# Mutating a nanobody against a nucleotidyltransferase domain protein

The target was a nucleotidyltransferase domain-containing protein from the Bacteroidota/Chlorobiota group. Its binding site consisted mostly of loops, with neighboring strand and helix residues, and mixed hydrophobic side chains with charged ones.

Target sequence: MYGLKSLEMKQIISVLEDFLEVEEAVIFGSRAMGNYRRSSDVDIALKGRLVNGEVTARVGAALNGLPGKPFRFDVVCYSELDNPVLIEHIGRVGQVLYRKRFAGFRLDPDSDYIR

Starting nanobody: QVQLQESGGGLVQAGGSLRLSCAASGNIFSILPMGWYRQAPGKERELVASILSTGRTDYADSVKGRFTISRDNAKNTVYLQMNSLKPEDTAVYYCAALAAKTPTGLRSRDSAEIYWGQGTQVTVSS

The predicted pose of the binder on its target:
């Protein structure tokens, strides 16, 4: 999917899950369009009311800290974008690769996480 | 810390409509997803609808096209418009909110909690 191995996708999702500010992550660029190479950048836009430049930089650092990949992550804060060509591109070709869900959070102190 | 108050439940005939509201109060600094769960007698609590702070919605298949979730972020309130109600929609409906415990440093699932309302009964008669 998007030219990423199953393990790479799981690692990306695991990183994104650790940032509660990140409510959605949208893949765009060549990997969303299907015209990528193995070494193409992975372009990701972050969405959420608490996402800002600092959160975005920390997510980018965490993703680019993942070992053993021939590509880099380009992570942007969607709400801070001011390039209308880029905004239109993301809207047209962007695909949601991650959405925050209730699953895995505690229902109460003595119960399992929500399934 | 966060308190949720549901309203709008009641008794309605099949084919009717109800609108549920849920207002959040207390330590509401970082409410993120909000949603509605329901639980019928003898059944597990199930997700009905959820809405992100971005406006993105998600629905259980059993309610798609009949129910609409919306939110007012300024009021920290979520709504569930329920149309074309069926007897199988009969349940206690619970408001849920995922809220961050702190405004910064959200690096783990332990940084947030799910908060629940007391529930409001919806009964759909044949």
């Amino acid at each position: 999917m998007y030219g990423l191995k199953s393990l790479e996708m799981k690692q990306i999702i695991s990183v994104l899950e650790d940032f509660l500010e990140v409510e959605e992550a949208v893949i765009f660029g060549s990997r969303a369009m299907g015209n990528y190479r193995r070494s193409s950048d992975v372009d990701i836009a972050l969405k959420g009311r608490l996402v800002n430049g600092e959160v975005t930089a920390r997510v980018g650092a965490a993703l680019n800290g993942l070992p053993g990949k021939p590509f880099r992550f380009d992570v942007v804060c969607y709400s801070e974008l001011d390039n209308p060509v880029l905004i239109e591109h993301i809207g047209r070709v962007g695909q949601v690769l991650y959405r925050k869900r209730f699953a895995g959070f505690r229902l109460d102190p003595d119960s399992d996480y929500i399934r | 810390q966060v308190q949720l108050q549901e309203s709008g439940g009641g008794l309605v005939q099949a084919g009717g409509s109800l609108r549920l509201s849920c207002a959040a109060s207390g330590n509401i600094f970082s409410i993120l997803p909000m949603g509605w769960y329901r639980q019928a007698p003898g059944k597990e609590r199930e997700l009905v609808a959820s809405i992100l702070s971005t406006g993105r919605t998600d629905y259980a298949d059993s309610v798609k096209g009949r129910f609409t979730i919306s939110r007012d972020n300024a009021k920290n309130t979520v709504y569930l418009q329920m149309n074309s109600l069926k007897p199988e929609d009969t349940a206690v409906y619970y408001c849920a909110a995922l809220a961050a415990k702190t405004p910064t440093g959200l690096r783990s699932r332990d940084s947030a909690e799910i908060y629940w309302g007391q529930g409001t009964q919806v009964t759909v008669s044949s």

Numbering is sequential along each chain rather than by an antibody scheme. At the start, the nanobody's CDR1 lay against target L20, L50 and F102, CDR2 met E23 and E24, and CDR3 reached D18, F102 and F105.

All complexes were modeled, and all binding outcomes were predicted from them rather than measured. Each mutant was compared with its parent, the best design so far.

## 1. A96W and S111I

Together, the CDR3 mutations A96W and S111I were predicted to diminish binding sharply. Binder A96 had rested against target F102, while S111 grazed target L20. The mutant could not be placed reliably on the target. Added bulk may have crowded either spot, and the parent was kept.

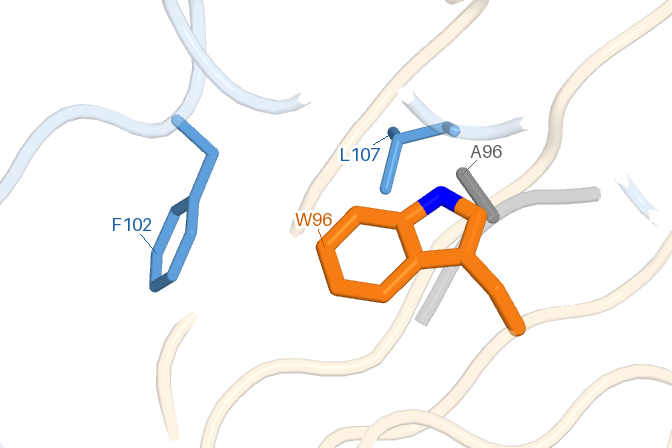
A96W beside target F102 and L107, with the old side chain gray, the new one orange and target residues blue. Dashes in these pictures mark polar contacts in a single prediction; only those that persist from model to model count as bonds in the text.

## 2. S108A

S108A, in CDR3, scored below the parent and was dropped. The serine had shared a backbone-to-backbone hydrogen bond with target D18, and the mutant had no dependable binding geometry. Alanine can make the same bond, so that contact does not explain the result; perhaps the hydroxyl helped hold the loop in place.

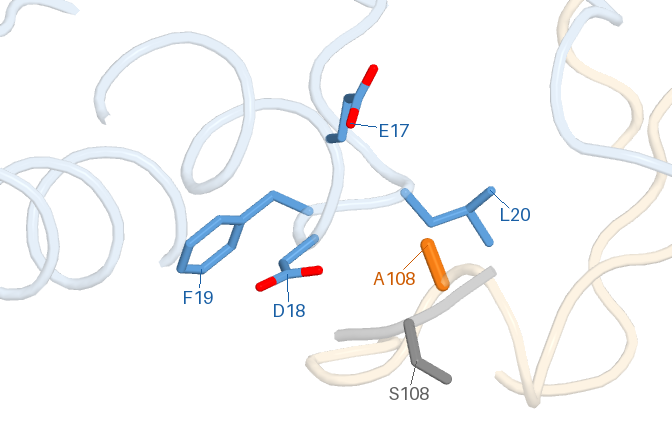
S108A beside target E17, D18, F19 and L20.

## 3. S53D and I114L

With S53D in CDR2 and I114L in CDR3, predicted affinity was much lower. Binder S53 had hydrogen-bonded to target E23, and binder I114 had leaned on target F102 and F105. No convincing complex emerged. Aspartate may have repelled E23, or leucine may have fitted the rings poorly. Neither was retained.

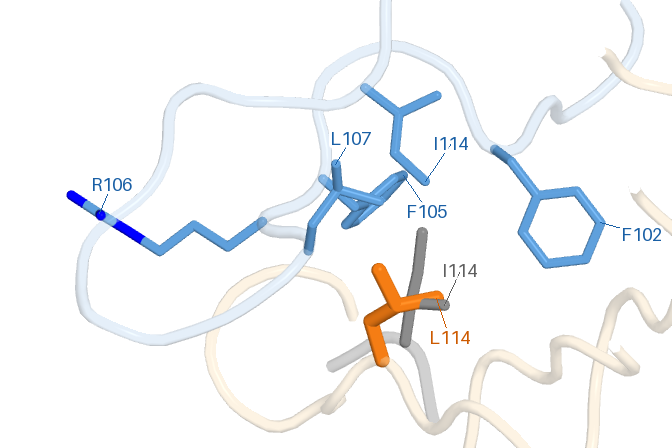
I114L laid onto the parent's pose, near target F102, F105, R106 and L107.

## 4. I31R and L106G

Pairing I31R in CDR1 with L106G in CDR3 was computed to be strongly unfavorable, so the parent stayed. Binder I31 had only brushed target R49, as L106 had target D18, F19 and R58. Such light contacts hardly explain why the mutant's placement became uncertain, though charge repulsion from R49 or a looser CDR3 could have contributed.

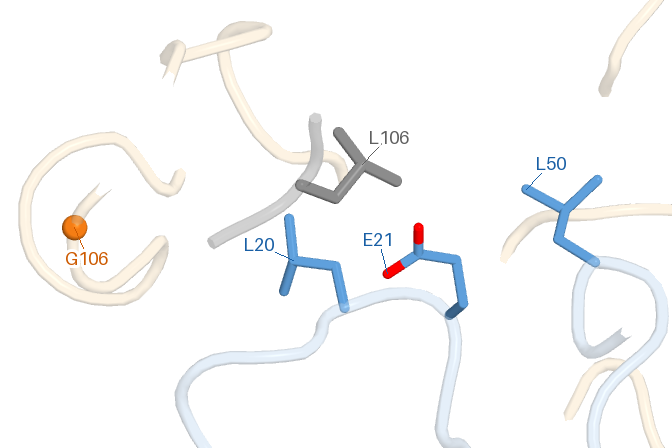
L106G laid onto the parent's pose, near target L20, E21 and L50.

## 5. P33Y, G35K, R56S and L106G

The mutant carrying P33Y, G35K, R56S and L106G scored far below the parent and was discarded. In CDR1, P33 had contacted target K100 and F102, with G35 just reaching F102. R56 in CDR2 had formed a salt bridge with target E24, while binder L106 was peripheral. Without a trustworthy model, crowding around F102 and loss of the salt bridge remained only possible causes.

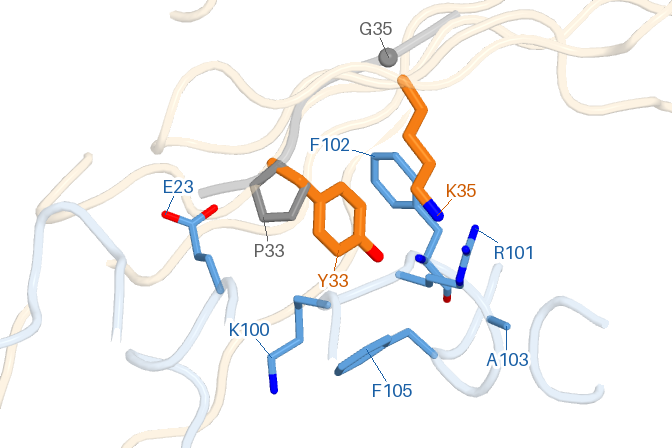
P33Y and G35K laid onto the parent's pose, near target K100, R101, F102 and F105.

## 6. P33V, L106I, S111G and E113Y

Combining P33V in CDR1 with L106I, S111G and E113Y in CDR3 was predicted to boost binding. Binder E113 had lacked a steady partner, whereas tyrosine lay against target L107, D108 and P109. V33 kept proline's contacts with target K100 and F102, and binder I106 and G111 remained marginal. Elsewhere, framework L47 reached target F102, and binder T54 gained a backbone hydrogen bond to target E23.

Replacing a negative charge with an aromatic ring near acidic D108 plausibly helped, although no mutation was isolated. All four entered the new parent.

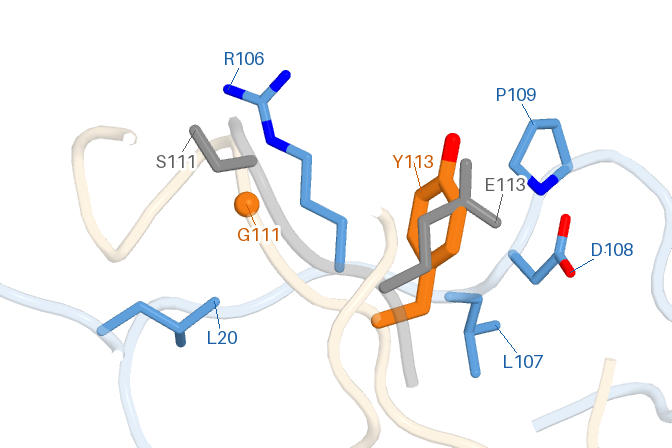
E113Y and S111G with target L20, R106, L107, D108 and P109.

## 7. T104R, I106L, A112G and Y113E

Predicted affinity was far lower after the CDR3 mutations T104R, I106L, A112G and Y113E. Binder T104 had touched target E21, A112 had met target L20 and F105, and I106 had made only glancing contact. Reverting binder Y113 removed the ring lying along target L107 to P109, one possible reason that no reliable complex was found. The parent was unchanged.

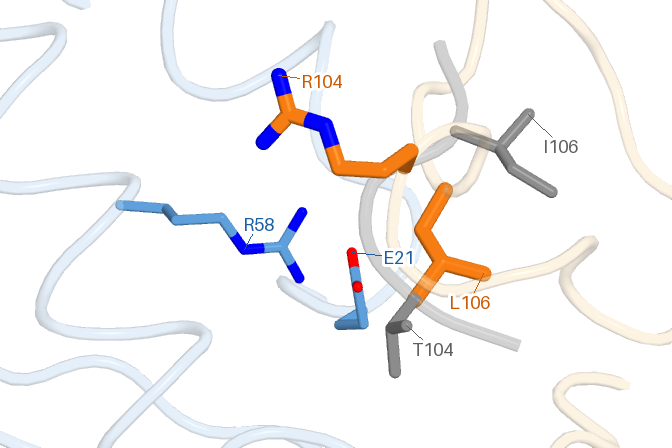
I106L and T104R with target E21 and R58.

## 8. T104R and G105S

T104R with G105S, both in CDR3, scored above the parent and replaced it. Binder T104 had rested on target E21, to which the G105 backbone hydrogen-bonded. Afterward, R104 had no consistent partner and S105 merely skimmed target L20, so local contacts do not explain the gain.

A wider adjustment may have mattered: binder F29, T54 and N73 gained contacts with target L50, G48 and R49, respectively. Meanwhile, T54 lost its backbone bond to target E23 and its contact with K47, and binder W116 left target L107.

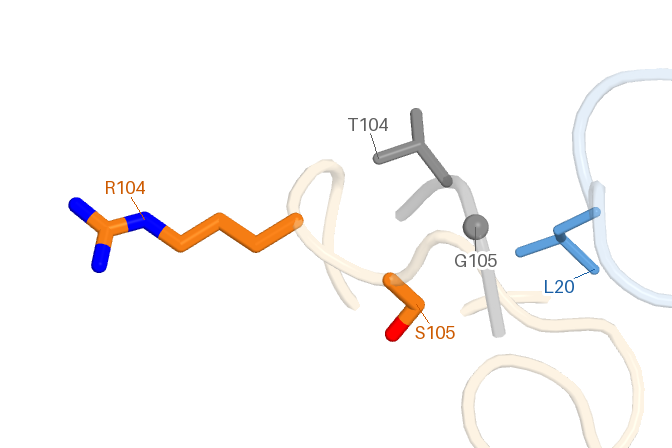
G105S and T104R near target L20, with the old binder laid onto the new pose.

## 9. L98I

L98I, in CDR3, left predicted binding essentially unchanged. Isoleucine preserved leucine's contacts with target F102 and F105 but lost K100. Binder L52 gained contact with target R99, and binder R109 hydrogen-bonded to the target A103 backbone. Either aliphatic shape apparently suited the aromatic patch, and the parent kept leucine.

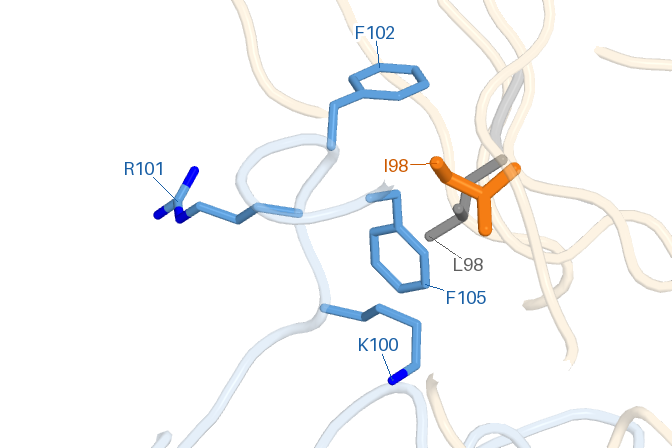
L98I among target K100, R101, F102 and F105.

## 10. A112G

On its own, the CDR3 mutation A112G was computed to be favorable. Alanine had pressed against target F105; glycine only lightly met target L20, F105 and R106. Farther away, binder Q1 hydrogen-bonded to the target D110 backbone, and the binder's I31 backbone and L32 engaged target R49, while F29 and T54 lost their contacts with target L50 and G48.

Removing the methyl group may have let the nanobody settle differently. G112 was carried forward, showing, like R104, that a rejected combination can contain usable mutations.

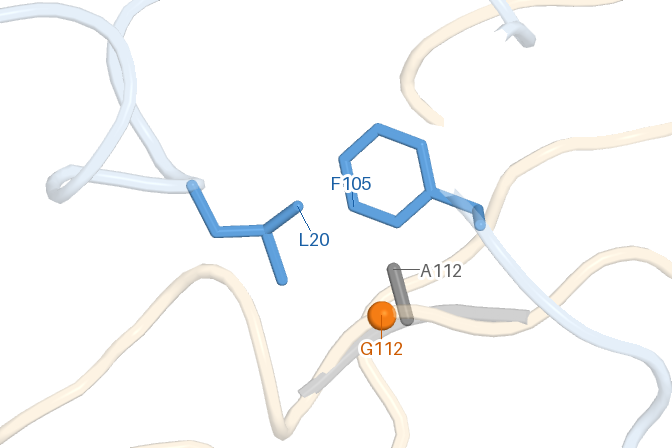
A112G beside target L20 and F105.

## 11. S53K

S53K, in CDR2, was predicted to weaken binding greatly and was set aside. Serine had hydrogen-bonded to target E23 through both backbone and side chain while lying against target R49. Although lysine can pair with glutamate, the mutant had no credible placement. The position probably called for a short polar group, with lysine too long or too close to positive R49.

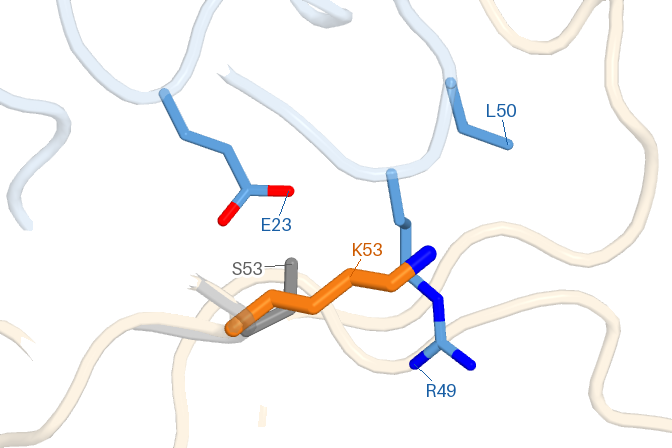
S53K laid onto the parent's pose, near target E23, R49 and L50.

## 12. G35M, T57G, D58T and L98R

The set G35M, T57G, D58T and L98R was computed to be highly unfavorable. In CDR2, the T57 backbone had hydrogen-bonded to target R99, and D58 had formed salt bridges with target R99 and R101. Binder L98 had contacted target K100, F102 and F105, with G35 at the edge of F102. The mutant's geometry was unresolved, but losing the acid or forcing bulk and charge against the rings could each have been costly. The parent stood.

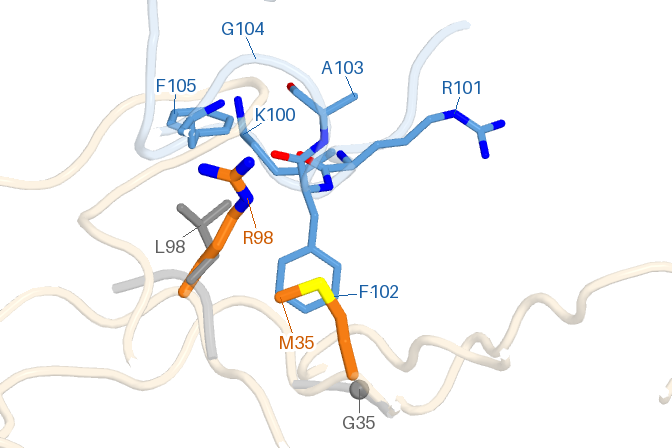
L98R and G35M laid onto the parent's pose, near target K100 through F105.

## 13. L32Q

L32Q, in CDR1, scored far below the parent and was not kept. Leucine had nestled among target L20, E23, R49 and L50. Glutamine retained E23 and hydrogen-bonded to the L20 backbone, but the nanobody shifted. Binder Q1 and I31 lost their bonds to target D110 and R49, and binder K101 no longer rested against target D108. The new hydrogen bond apparently could not repay the lost hydrophobic fit.

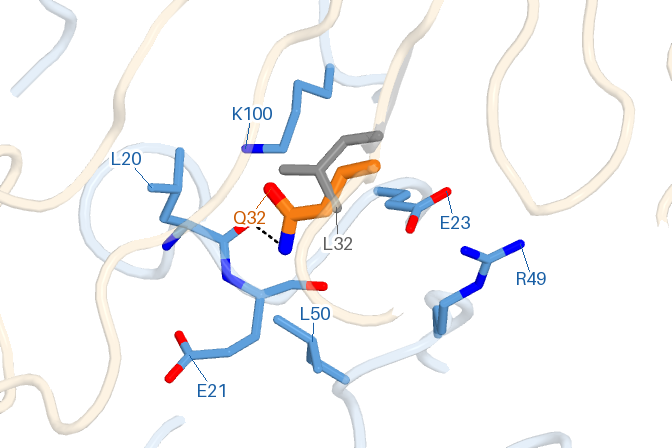
L32Q among target L20, E23, R49 and L50.

## 14. F29E and Y113E

F29E in CDR1 plus Y113E in CDR3 was predicted to diminish binding severely. The F29 backbone had hydrogen-bonded to target R49, while binder Y113 had bonded to target R106 and covered the stretch from R106 to P109. No dependable complex resulted, and the parent remained. Glutamate near target D108 was again a suspect, though F29E could also have contributed.

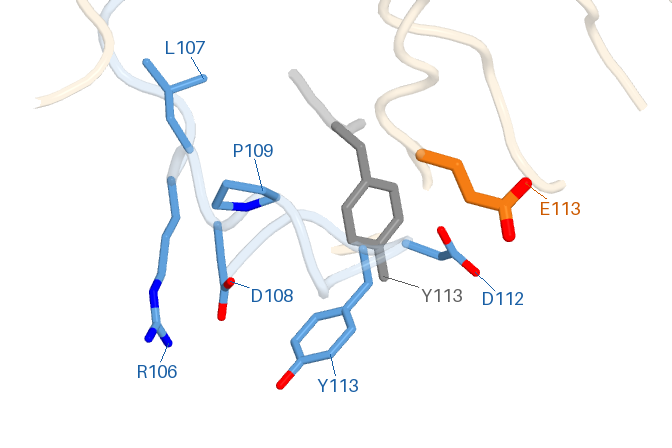
Y113E beside target R106, L107, D108 and P109.

## 15. S53I and Y113W

For S53I in CDR2 with Y113W in CDR3, predicted affinity was much lower, and both were rejected. Isoleucine removed the hydroxyl that had bonded to target E23, and tryptophan replaced the tyrosine fitted along target R106 to P109. The mutant could not be positioned with confidence. Given S53K, the serine's loss may have sufficed, leaving tryptophan's own effect unknown.

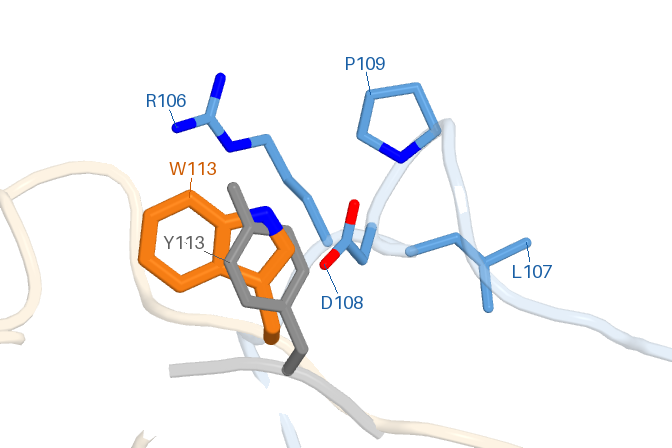
Y113W beside target R106, L107, D108 and P109.

## The final design and what the predictions favor

The best design was mutant 10, which carried P33V, T104R, G105S, L106I, S111G, A112G and E113Y. It scored far above the starting nanobody, with a confidently modeled interface.

Final sequence: QVQLQESGGGLVQAGGSLRLSCAASGNIFSILVMGWYRQAPGKERELVASILSTGRTDYADSVKGRFTISRDNAKNTVYLQMNSLKPEDTAVYYCAALAAKTPRSIRSRDGGYIYWGQGTQVTVSS

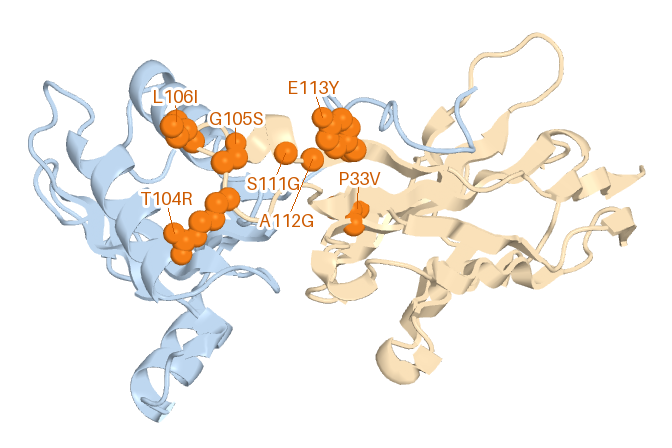
The final complex, with the target pale blue, the binder pale orange and side chains that differ from the start as orange spheres.

The predictions favor hydrophobic cover for target F102, supplied by binder V33, Y37, L47, A96, L98 and I114, with the last two also covering F105. Isoleucine serves about equally well at 98. They also favor leucine at binder 32 against target L20 and L50, and glycine at 112. Tyrosine at 113 appears to suit target R106 to P109, although it was never changed alone.

Among polar contacts, the favored design keeps a small hydroxyl side chain at binder 53 for target E23, and another at 108, which in the final model bonded to the backbone of target D18 to L20. Binder R56 pairs with target E24, D58 with target R99 and R101, and K101 with target D108 and D110, while the CDR1 backbone holds target R49.

The clearest mutations to avoid are L32Q, S53K and S108A. Bulk at binder 35 or 96, arginine at 98 and glutamate at 113 also look unfavorable, though only on the evidence of combined mutations.